Engineer: The target is the heat shock protein Hsp15 from Geminicoccaceae, possibly a single domain of it: MNASELRLDKWLWHARFARSRDKAAALIQERKVRINGQLATKLHHRLRLGDVVVLNDPSAIRVMRVRGLGLRRGSATDAVELYETLAVETA

The starting design is an 87-residue minibinder: QRRQIVVVIRQLLPNLSEETAERLVRRARRIVRRYRRRHRGRGESERDLRRDLRRLIREFARENGQRGDQDEDEVLRALMNYFRRLQ

Co-folded model of the target and the binder:
Amino acid sequence: MNASELRLDKWLWHARFARSRDKAAALIQERKVRINGQLATKLHHRLRLGDVVVLNDPSAIRVMRVRGLGLRRGSATDAVELYETLAVETA
Amino acid sequence: QRRQIVVVIRQLLPNLSEETAERLVRRARRIVRRYRRRHRGRGESERDLRRDLRRLIREFARENGQRGDQDEDEVLRALMNYFRRLQ
């Protein structure tokens, strides 16, 4: 019986796009994250399975569909199972 | 892949239809090709290319009701990355 949603900042940390919860918060506060085409402005935005996340970091612009939320921050192998990469434009 | 860049553009400029985003990429390609031909030997700076692409992005965004200069910079970065890989 898993939750149907997870806070955006926690998901970024679980998916290993940030090394810590503080770094995940920074990504959102720096306007680097979009959900379903809209800029994410709150750390506690609720992600759900099937949402599309855009992460715009210096090394790449990544578009990902949420495939899992994760009960915890797991291994790198666990992290890649939480999303499906739809597109990447690397620097 | 052309499909990937269209997906990125539509996420950054969500008011653009798939067809409109494809047109943006096609027009951007023509601009890049013109720039490459004119700078084959030595050059005008990449600054001119960025300026022309930014103007194109702004035109498409405005015609489709998009707002925000930050969206323009993100689209420009995506297009520059895309075309750099096609060299």
């Amino acid at each position: 019986m898993n939750a149907s949603e997870l806070r955006l900042d926690k998901w970024l940390w679980h998916a290993r796009f940030a090394r810590s919860r503080d770094k995940a918060a920074a990504l959102i506060q720096e306007r680097k994250v979009r959900i379903n085409g809209q800029l994410a402005t709150k750390l506690h935005h609720r992600l759900r399975l099937g949402d599309v996340v855009v992460l715009n970091d210096p090394s790449a612009i990544r578009v990902m569909r949420v495939r899992g939320l994760g009960l915890r921050r797991g291994s790198a192998t666990d992290a890649v199972e939480l999303y499906e990469t739809l597109a990447v434009e690397t620097a | 892949q052309r499909r990937q860049i269209v997906v990125v553009i539509r996420q950054l400029l969500p008011n653009l239809s798939e067809e409109t985003a494809e047109r943006l990429v096609r027009r951007a390609r023509r601009i890049v090709r013109r720039y490459r031909r004119r700078h084959r030997g030595r050059g005008e700076s990449e600054r001119d290319l960025r300026r022309d692409l930014r103007r194109l992005i702004r035109e498409f965004a405005r015609e489709n009701g998009q707002r925000g200069d930050q969206d323009e910079d993100e689209v420009l970065r995506a297009l520059m990355n895309y075309f750099r890989r096609l060299q």

Where does it sit?

Analyst: Binder helices 1 and 4 lie against the target's strands and nearby loops. The site combines nonpolar V52, V54, I61 and V63 with polar R31, R34, N56 and E89. All structures and outcomes here come from computation, not measurement.

Engineer: Each round is compared with the parent, the best design so far. What does A78→Q in helix 4 do?

Analyst: It gives a poorer predicted binder. Alanine only grazes the target's I61 and E89, and glutamine yields no reliable placement. A longer, polar side chain may not fit there.

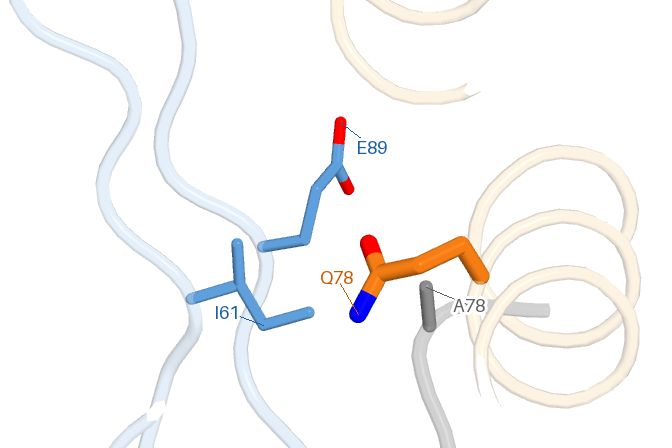
A78→Q near I61 and E89, with the old side chain gray, the new one orange and target residues blue. Each close-up shows one of several predicted models, with close polar atoms joined by dashes; the discussion ignores those that don't recur across predictions.

Engineer: And N81→L, further along that helix?

Analyst: The modelled interaction gets stronger. Asparagine rests on the target's T90 and A91, while leucine meets I61 and A91. Nonpolar contact with I61 plausibly outweighs the binder's E74 no longer packing against the target's N56. This becomes the parent.

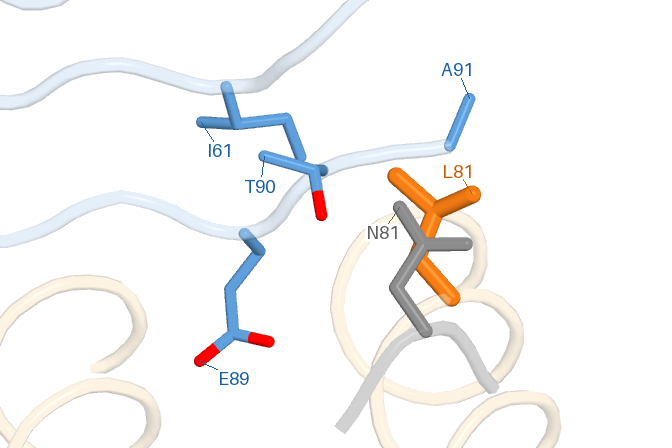
N81→L with target residues I61, E89, T90 and A91.

Engineer: What about V7→L in helix 1?

Analyst: Predicted binding is about the same. The contact moves from the target's A87 to L86, apparently an even trade. Valine stays.

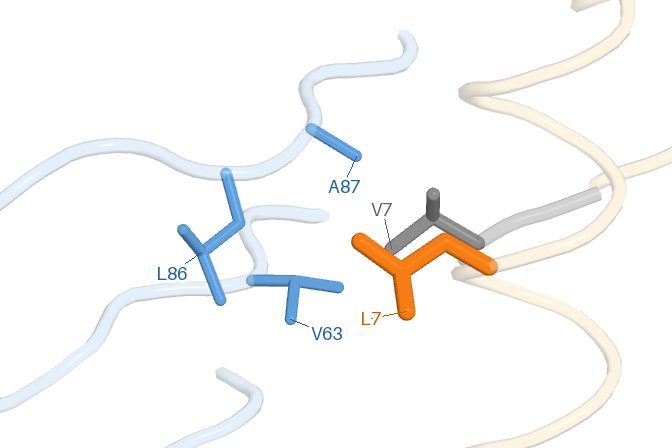
V7→L with target residues V63, L86 and A87.

Engineer: L12→K, in the same helix?

Analyst: That is a large predicted loss. Leucine lies against the target's R34, whereas the lysine variant has no dependable pose. Positive charge beside arginine is a likely cause.

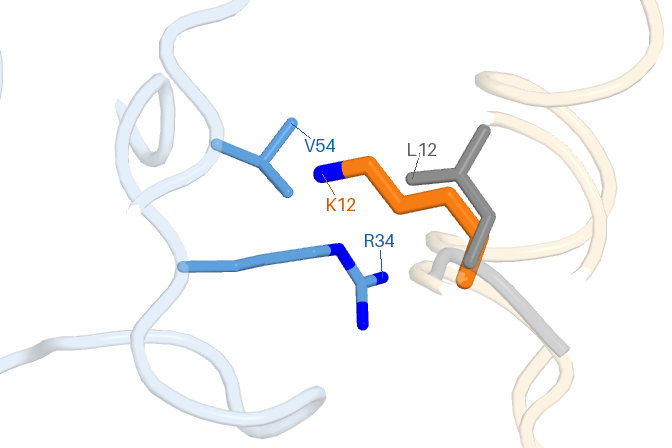
L12→K, laid onto the parent's pose, with target residues R34 and V54.

Engineer: How does Q70→D in helix 4 fare?

Analyst: The modelled interaction is essentially unchanged. Glutamine hydrogen-bonds to the target's R31 and touches L39. Aspartate instead forms a salt bridge with R31, and the binder's R77 picks up the target's P58. These exchanges seem to cancel, and glutamine remains.

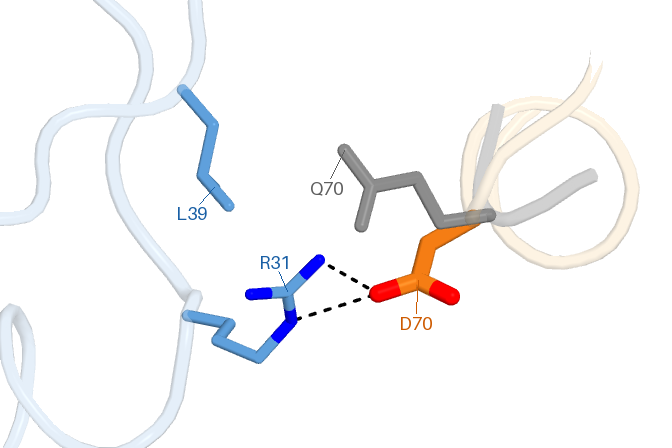
Q70→D with target residues R31 and L39.

Engineer: Back in helix 1, Q11→W?

Analyst: It is expected to be a weaker binder. Glutamine lies across the target's V52, V54 and V63, but tryptophan leaves the pose uncertain. Its double ring may be too bulky even for this nonpolar patch.

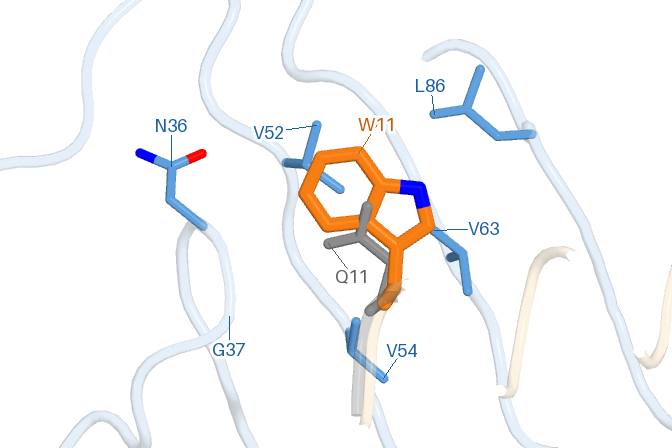
Q11→W with target residues including V52, V54 and V63.

Engineer: What happens with L81→D?

Analyst: The modelled interaction gets much weaker. Leucine covers the target's I61 and A91, and with aspartate no convincing complex emerges. A carboxylate probably suits neither those nonpolar neighbors nor the target's nearby E89.

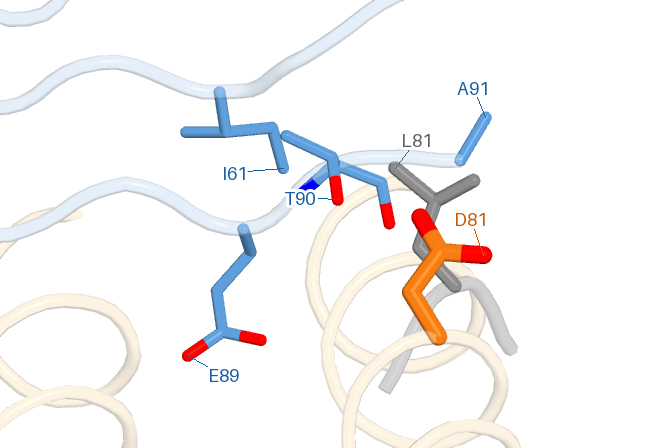
L81→D with target residues I61, E89, T90 and A91.

Engineer: And E74→D in helix 4?

Analyst: This is a better predicted binder. Both acids form a salt bridge with the target's R34 and a hydrogen bond to N56, though aspartate gives up packing against R34. The shorter side chain may hold these bonds with less flexibility to lose. It carries forward.

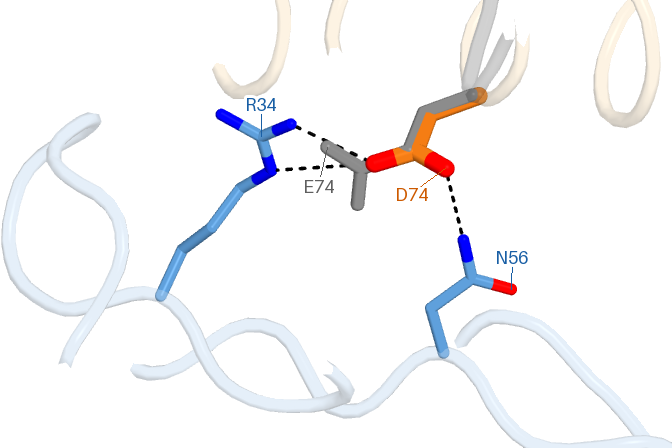
E74→D with target residues R34 and N56.

Engineer: What does L81→F do?

Analyst: It brings a predicted loss. In this parent, leucine touches the target's I61, E89, T90 and A91. Phenylalanine swaps I61 for A60, and the binder's R77 also loses I61. This suggests that fitting against I61 matters more than nonpolar bulk.

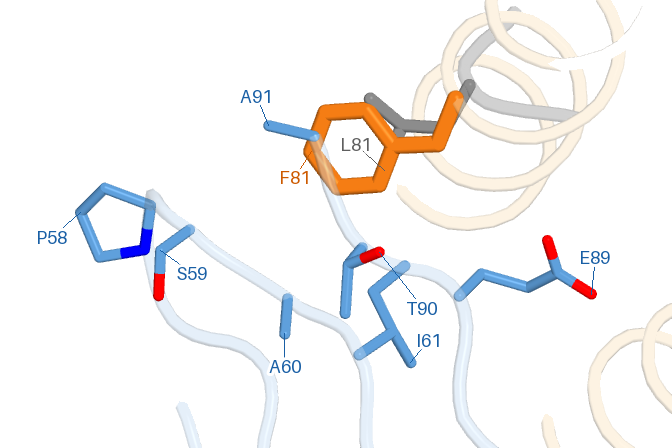
L81→F with target residues including A60, I61, E89, T90 and A91.

Engineer: How about L12→I?

Analyst: It is expected to be a stronger binder. Isoleucine leans on the target's R34 as leucine does, and the binder's Q70 gains contact with the target's L39. The different branching may seat the helices better. Isoleucine joins the parent.

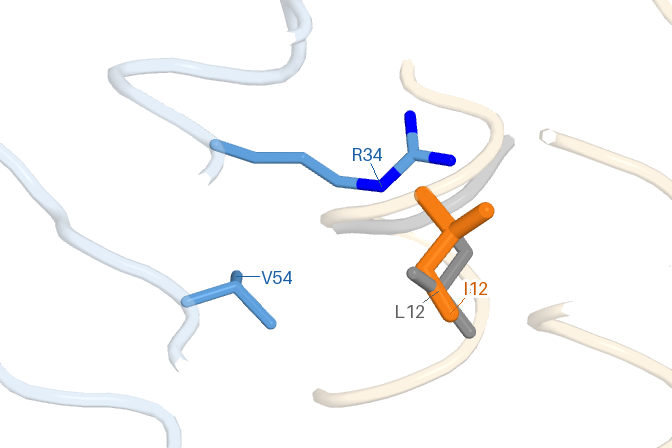
L12→I with target residues R34 and V54.

Engineer: Next door, Q11→Y?

Analyst: There is no clear predicted change. Tyrosine keeps the target's V52 and V63 but loses V54. A single ring seems tolerated where tryptophan is not, and the parent keeps glutamine.

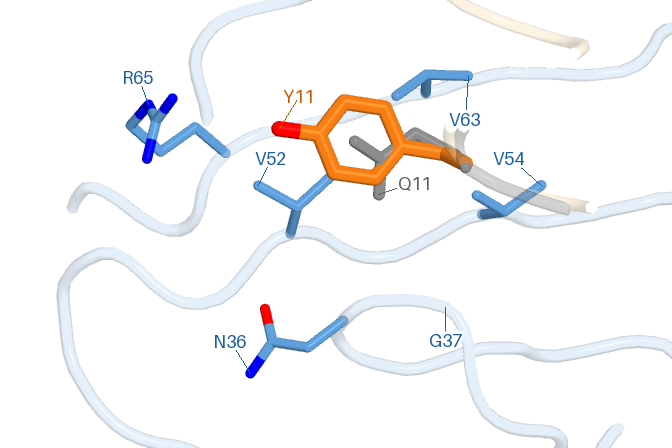
Q11→Y with target residues including V52, V54 and V63.

Engineer: And R84→E, late in helix 4?

Analyst: That is a poorer predicted binder. Arginine just brushes the target's A91, and glutamate makes no lasting contact. So faint a contact hardly explains the result.

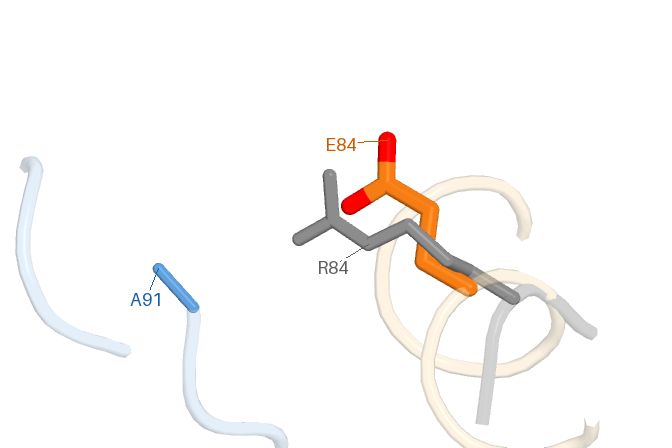
R84→E with target residue A91.

Engineer: What about R77→L in that helix?

Analyst: The predicted loss is large. Arginine hydrogen-bonds to the target's N56 and the backbone of D57 and P58, while resting on I61. With leucine, the binder finds no trustworthy placement, presumably because this side chain cannot donate hydrogen bonds.

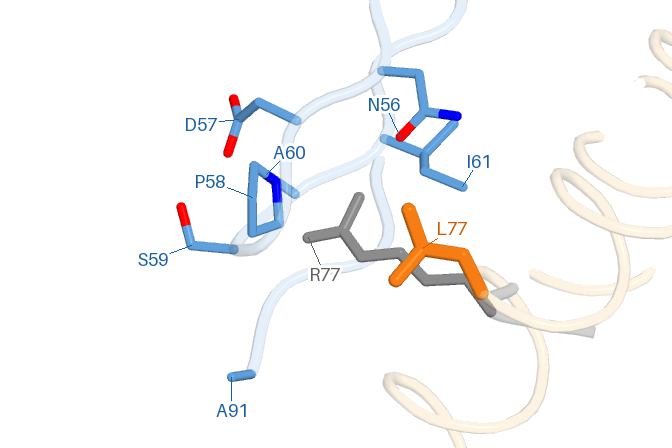
R77→L with target residues including N56, D57, P58 and I61.

Engineer: How does I12→F turn out?

Analyst: It is a far poorer predicted binder. Phenylalanine keeps the target's R34 and adds V54 and I61. However, the binder's V8, Q11 and Q70 lose the target's V63, V52 and L39, respectively. The ring may wedge the surfaces apart.

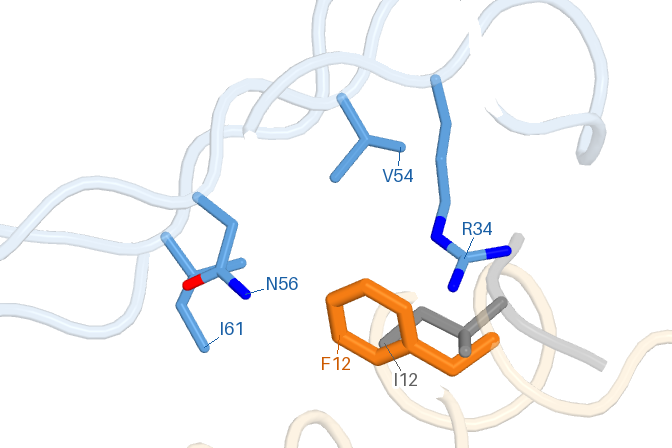
I12→F with target residues R34, V54, N56 and I61.

Engineer: And R84→L?

Analyst: The modelled interaction weakens. Arginine's light touch on the target's A91 gives way to no persistent contact. Since leucine and glutamate both fall short, the positive charge may help, perhaps near the target's acidic tail, but the contacts do not establish that.

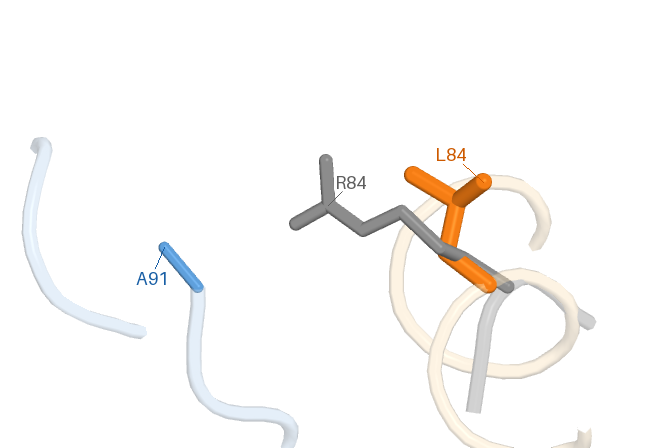
R84→L with target residue A91.

Engineer: What does V8→T in helix 1 do?

Analyst: It gives a predicted gain. Threonine has nearly valine's shape and keeps its contact with the target's V63, while the binder's Q70 gains packing against the target's R31. The contacts show no direct role for the hydroxyl. The substitution is kept.

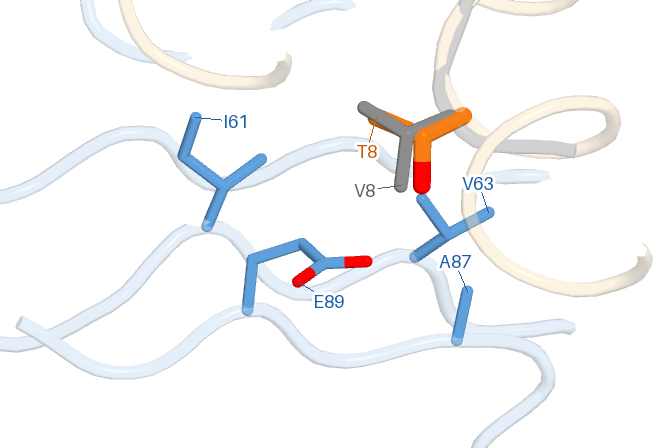
V8→T with target residues I61, V63, A87 and E89.

Engineer: Which design is best overall?

Analyst: The one carrying V8→T/L12→I/E74→D/N81→L. It is a far better predicted binder than the start, with a confidently modelled interface. Its sequence is: QRRQIVVTIRQILPNLSEETAERLVRRARRIVRRYRRRHRGRGESERDLRRDLRRLIREFARENGQRGDQDEDDVLRALMLYFRRLQ

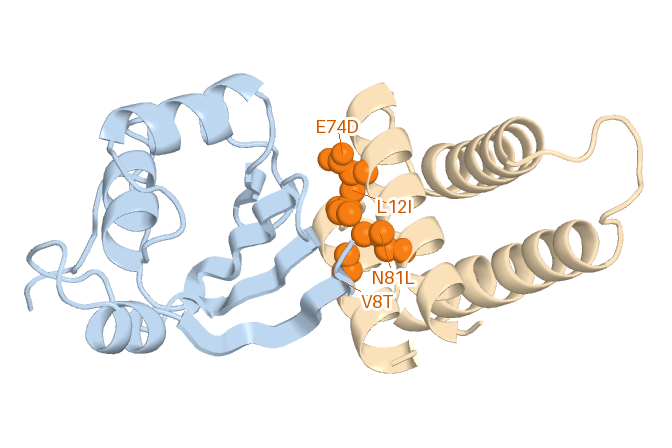
The whole final complex, with the target pale blue, the binder pale orange and the substituted side chains as orange spheres.

Engineer: So what does this target want from a binder?

Analyst: The predictions favor polar anchors flanked by compact packing. On helix 4, they favor aspartate at 74 for the target's R34 and N56, arginine at 77 for N56 and the adjoining backbone, and leucine at 81 against I61. The binder's D71 and R85 also form salt bridges with the target's R34 and E89, though neither is varied here. On helix 1, they favor threonine at 8 against the target's V63 and isoleucine at 12 against R34. Binder positions 7, 11 and 70 allow some variation.

They disfavor lysine at 12, aspartate at 81, and extra bulk in the form of glutamine at 78, tryptophan at 11 or phenylalanine at 12 or 81. They also favor keeping the arginines at 77 and 84, even though the latter scarcely meets the target.